# Side-chain requirements for a minibinder against the CEMIP2 lectin domain

A protein surface that mixes acidic, basic and aromatic side chains poses an awkward chemical problem. A binder has to cover the nonpolar groups without cutting the charged ones off from water, and any charge it brings may attract one neighbor while repelling the next. The target here, the GG-type lectin domain of human cell surface hyaluronidase CEMIP2, presented such a surface to a 65-residue helical minibinder. All structures and outcomes described below came from computational prediction, and none was measured in a laboratory.

Target sequence: GSYTFEKDFSRGLNVRVIDQDTAKILESERFDTHEYRNESRRLQEFLRFQDPGRIVAIAVGDSAAKSLLQGTIQMIQERLGSELIQGLGYRQAWALVGVIDGGSTSCNESVRNYENHSSGGKALAQREFYTVDGQKFSVTAYSEWIEGVSLSGFRVEV

Starting binder sequence: QSNLTKAERKEVAQAIKAYKSIVKMLKRFLKNARSKGSASAKTLADVESRIKEYEAEVEKYQAMQ

Backbone model:
Amino acid sequence: GSYTFEKDFSRGLNVRVIDQDTAKILESERFDTHEYRNESRRLQEFLRFQDPGRIVAIAVGDSAAKSLLQGTIQMIQERLGSELIQGLGYRQAWALVGVIDGGSTSCNESVRNYENHSSGGKALAQREFYTVDGQKFSVTAYSEWIEGVSLSGFRVEV
Amino acid sequence: QSNLTKAERKEVAQAIKAYKSIVKMLKRFLKNARSKGSASAKTLADVESRIKEYEAEVEKYQAMQ
Repeated sequence: GSYTFEKDFSRGLNVRVIDQDTAKILESERFDTHEYRNESRRLQEFLRFQDPGRIVAIAVGDSAAKSLLQGTIQMIQERLGSELIQGLGYRQAWALVGVIDGGSTSCNESVRNYENHSSGGKALAQREFYTVDGQKFSVTAYSEWIEGVSLSGFRVEV
Repeated sequence: QSNLTKAERKEVAQAIKAYKSIVKMLKRFLKNARSKGSASAKTLADVESRIKEYEAEVEKYQAMQ
């Protein structure tokens, strides 16, 4: 059967933690890294203590860079292998699917600029995994601008 | 007594919430690491120090309310 995670996002970085063994979503969190530096600190600690091997999906809602601290950026680079997070800008769409301590080769991510008065493209990241029982599943994170409206979301599909 | 604006009250409340969440995560880490013996004494001491620092921030912001 299929397993689809409904849209649930807010301004900042939206995060899902998935168990690779079962494809279950273990945690759903939102961090307003646009408005509050303390939210960036909270995200940094959240990632610091994730178990190695966890699948993590991240997507920008609206904007996420204004209060994003360098320590948090480094944590995302080190634990999830992001190569694009350092350059994240105002209202820039970004999405990532990675594995804690899996390195950059485990990471799929993309970025898309918000361009002028209109919708930008979609930043989409997707990876496929297998449960311990051999069931194939995919994890998708996306962040996009459609006609001036920011949308982001996640899917876990079997 | 507080003379905070609406925006300042919101920022203070957000800071308290964020720091309390961090403290909870760190305390959970300590409990698990001690139970499993999975962390060095230096790591445990560093986490304990961070908890105290964040708890002091909570107290500071609570006093602003």

In the starting complex, binder helix 1 ran from Y36, in a target loop, along the target helix that carries N38, R41, R42, E45 and F49. Binder helix 2 reached the site through R50. Each variant was made from, and compared with, the best design up to that point, called the template.

## Helix 2 and the N-terminal half of helix 1

R50Y, within binder helix 2, was predicted to disfavor binding. The arginine had formed a salt bridge with target E45 while lying near the like charge of target R48. Tyrosine is neutral and would remove both the attraction and the repulsion. The variant could not be placed reliably on the target, which suggested that the salt bridge was worth more than the repulsion cost. The starting design remained the template.

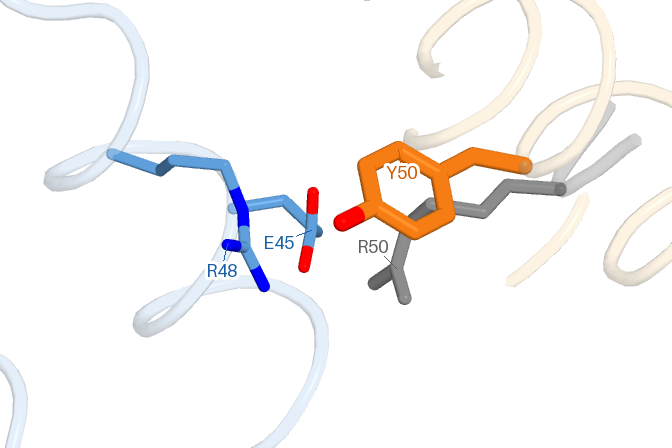
Binder substitution R50Y with target E45 and R48, showing the old side chain in gray, the new one in orange and target residues in blue. Here and below, any dashes link polar atoms that lie close in one sampled model; a bond that most other predictions lack is treated as absent in the text.

The predicted affinity conferred by A18N, in helix 1, roughly equaled that of the template. Both side chains rested against target N38, but the binder shifted. Its R28 gained a salt bridge with target E29 while approaching the positive target R42, and its K36 hydrogen-bonded to the backbone of target L26. Meanwhile, binder Q14 lost its packing against target Y36, and binder Y19 let go of target N38. The gains and losses may have canceled, and the substitution was not kept.

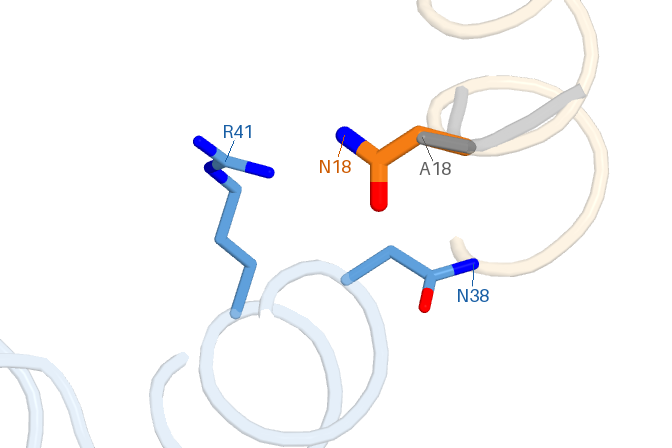
Binder substitution A18N with target N38 and R41, with the old binder superimposed on the new pose.

Given K10R, early in helix 1, binding was expected to be essentially unaltered. The lysine had only grazed target Y36, and the arginine found no lasting partner. A hydrogen bond to target N38 passed from binder Y19 to binder Q14. Exchanging one positive side chain for another at the rim appeared to matter little, and the template was unchanged.

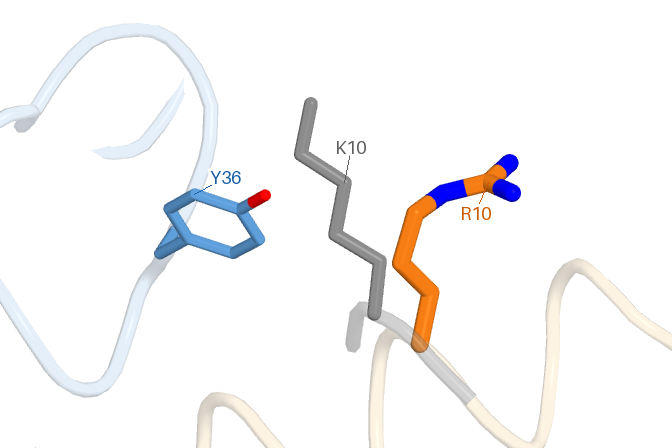
Binder substitution K10R with target Y36.

## The middle of the interface and its flanks

What S2P, E11Q, I22V and V47A did together was boost predicted binding greatly. In helix 1, binder I22 had lain against target R41, R42 and E45. The smaller valine kept the latter two contacts, and binder Y19 now packed against target R41. In helix 2, A47 met target F49, whereas V47 had made no stable contact, and binder R50 gained packing against target R48. Binder Q11 brushed target E35 as well as Y36, loop position 2 stayed out of contact, and binder K36 came near the like charge of target R54.

Smaller side chains may have let both helices settle closer, and E11Q removed a negative charge near an acidic part of the target, but no single substitution could be credited. All four were carried forward in the new template.

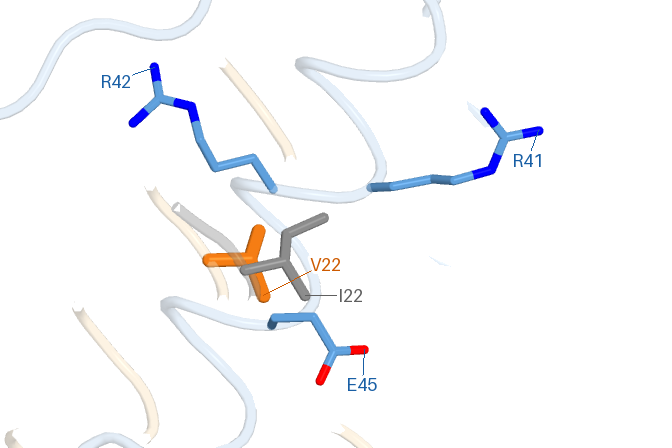
Binder substitution I22V with target R41, R42 and E45.

N32K, late in helix 1, probably impaired binding, according to the prediction. The asparagine had had no regular partner, while the lysine formed a salt bridge with target D51. Binder Y54 also gained packing against target R41, and binder K36 moved away from target R54. However, binder Y19 lost its hydrogen bonds to target N38 and R41. A peripheral ion pair may have been poor compensation for those bonds, and N32 was retained.

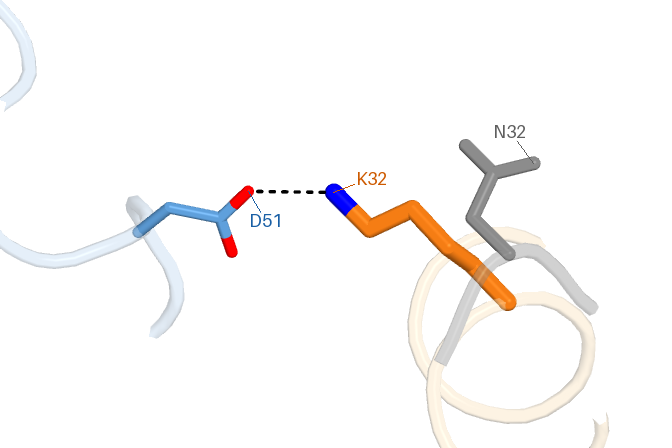
Binder substitution N32K with target D51.

Once F29W in helix 1 and D46E, R50E and Y54R in helix 2 were introduced, the binder was predicted to bind far more loosely. In the template, binder F29 had packed against target F49, and binder D46 had lightly touched target R48 and F49. Binder R50 and Y54 had held target E45 through a salt bridge and a hydrogen bond, respectively. The variant had no dependable pose. Reversing a charge beside E45 while removing the tyrosine was a plausible cause, although the effects could not be separated. None of the four was kept.

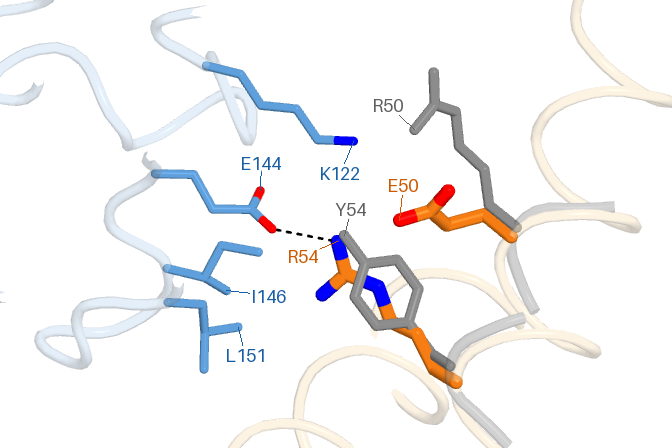
Binder substitutions R50E and Y54R with target K122, E144, I146 and L151, with the old binder superimposed on the new pose.

T43K, within helix 2, was predicted to favor binding. The threonine had scarcely reached target F49. The lysine lay against that ring and donated a hydrogen bond to the backbone of target R48. Its long hydrocarbon stem and terminal amine seemed to suit an aromatic surface beside an available carbonyl, enough to outweigh the nearby positive charge of target R79. This variant became the template.

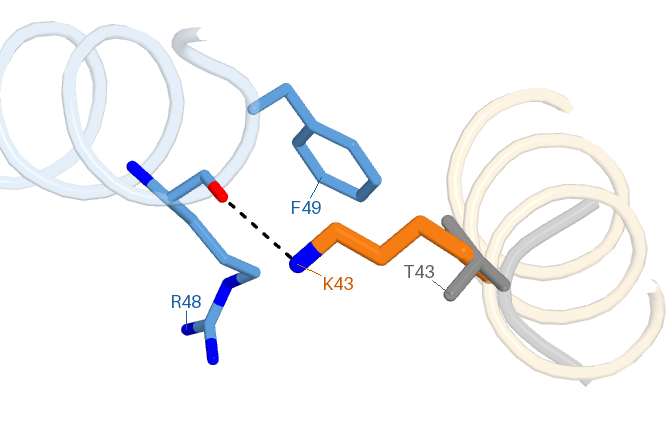
Binder substitution T43K with target R48 and F49.

The computed affinity conferred by K10I, Q14Y, M25H and F29L, all in helix 1, trailed that of the template by a wide margin. Binder K10 had skimmed target Y36, and binder Q14 had packed against that ring and hydrogen-bonded to target E39. Binder M25 and F29 had rested on target E45 and F49, respectively. No trustworthy placement emerged for the variant. Disturbing contacts at both ends of the helix may have unseated it, but the responsible substitution could not be identified, and the set was discarded.

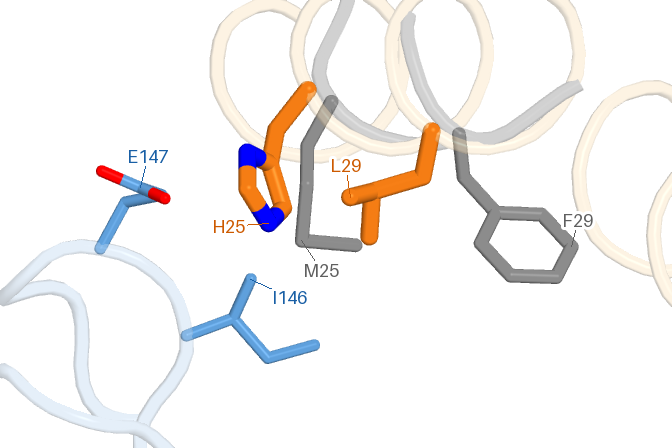
Binder substitutions M25H and F29L with target I146 and E147, with the old binder superimposed on the new pose.

## Polar contacts along the target helix

Given Y19W, in helix 1, binding was expected to be diminished. Tryptophan preserved the packing against target N38 and R41, and binder R50 gained packing against target E45, but the tyrosine's hydrogen bonds to N38 and R41 disappeared. An indole lacks the hydroxyl with which tyrosine can both donate and accept hydrogen bonds, so aromatic bulk alone appeared insufficient here. Y19 stayed.

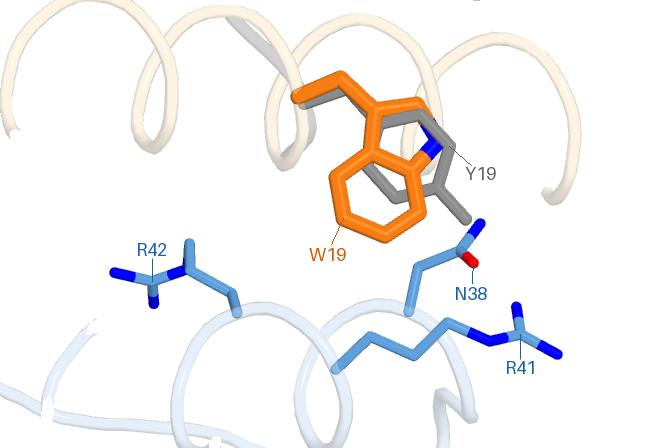
Binder substitution Y19W with target N38, R41 and R42.

The net effect of R50D, in helix 2, was to reduce predicted binding. The arginine had paired with target E45 and lain along target R48 and F49. Aspartate paired with R48 instead, faced the like charge of E45 and lacked that packing. Binder Y54 also lost its hydrogen bond to target E45. New contacts elsewhere, including a salt bridge from binder R28 to target E27, evidently did not make up the difference. Together with R50Y, this suggested a preference for a long, positive side chain, and R50 was retained.

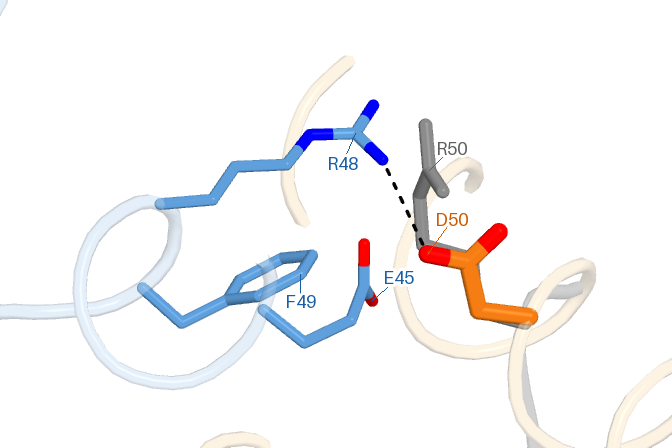
Binder substitution R50D with target E45, R48 and F49.

## Helix 1 from the target loop to the center

Q14N probably improved binding, although the predicted gain was slight. Asparagine, one methylene shorter than glutamine, stayed against target Y36 but gave up the hydrogen bond to target E39. Nearby, binder Q11 gained a hydrogen bond to the backbone of target E35, and binder A15 and A18 gained packing against target N38 and R42, respectively. The shorter side chain may have allowed this stretch of helix to sit closer. The variant became the template.

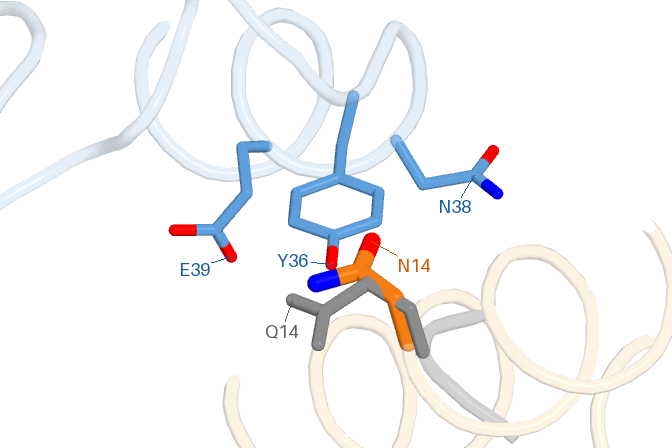
Binder substitution Q14N with target Y36, N38 and E39.

Once K10R was introduced into this template, the binder was predicted to bind about as before. By this stage, binder K10 formed a salt bridge with target E35 and leaned on target Y36. Arginine reproduced both interactions, although binder A18 lost its packing against target R42. The two basic residues again appeared interchangeable, and lysine was kept.

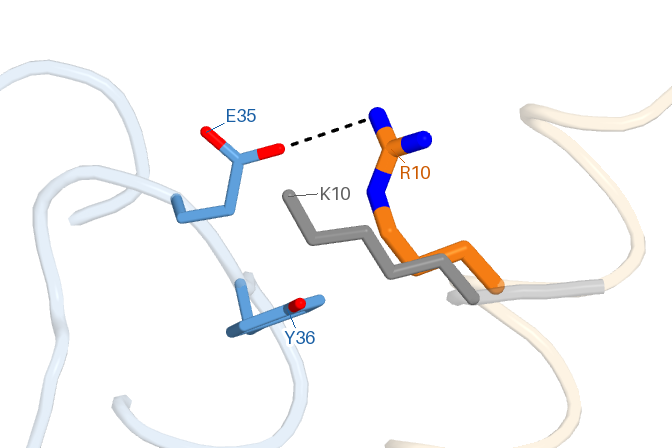
Binder substitution K10R with target E35 and Y36.

V22R, within the binding face of helix 1, was predicted to disfavor binding strongly. The valine had nestled against target R42 and E45, whereas the arginine variant could not be positioned with confidence. Although arginine could in principle pair with E45, its bulk and its charge beside R42 probably fitted poorly. The template was unchanged.

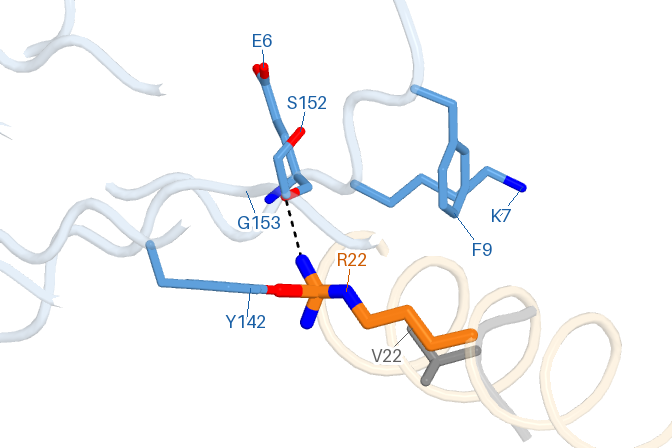
Binder substitution V22R with target E6, K7, F9 and Y142, with the old binder superimposed on the new pose.

The predicted affinity conferred by V22D fell far below that of the template. No reliable pose showed what replaced the valine's contacts with target R42 and E45. Aspartate is close to valine in size, so bulk alone was unlikely to explain both results at this position. More plausibly, either charge was costly to withdraw from water and met a like charge on the target. V22 was retained.

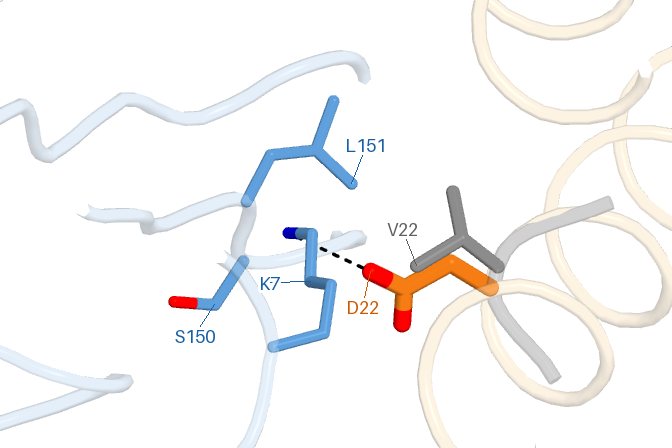
Binder substitution V22D with target K7, S150 and L151, with the old binder superimposed on the new pose.

## The interface as a whole

The best design carried S2P, E11Q, Q14N, I22V, T43K and V47A. Its interface was modeled with confidence, and its predicted binding was far better than that of the starting design.

Final binder sequence: QPNLTKAERKQVANAIKAYKSVVKMLKRFLKNARSKGSASAKKLADAESRIKEYEAEVEKYQAMQ

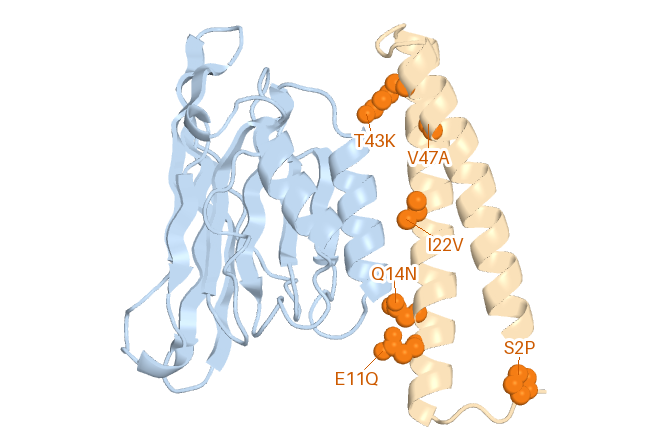
The final complex, with the target in pale blue, the binder in pale orange and the side chains that differ from the start as orange spheres.

The predictions favored a compact, nonpolar residue at binder position 22, against target R42 and E45, flanked by specific polar contacts. On one side, tyrosine at binder position 19 hydrogen-bonded to target N38 and R41. On the other, arginine at binder position 50 paired with target E45. Target F49 was covered by binder L26, F29, A47 and the stem of K43, a lysine long enough to reach the target backbone as well. Near target E35 and Y36, binder position 10 accepted lysine or arginine, and binder position 14 slightly preferred asparagine to glutamine.

The predictions disfavored either charge at binder position 22, tyrosine or an acidic residue at position 50, and tryptophan at position 19. They also argued against adding a peripheral salt bridge, as at binder position 32, when it came at the expense of established hydrogen bonds to the target helix.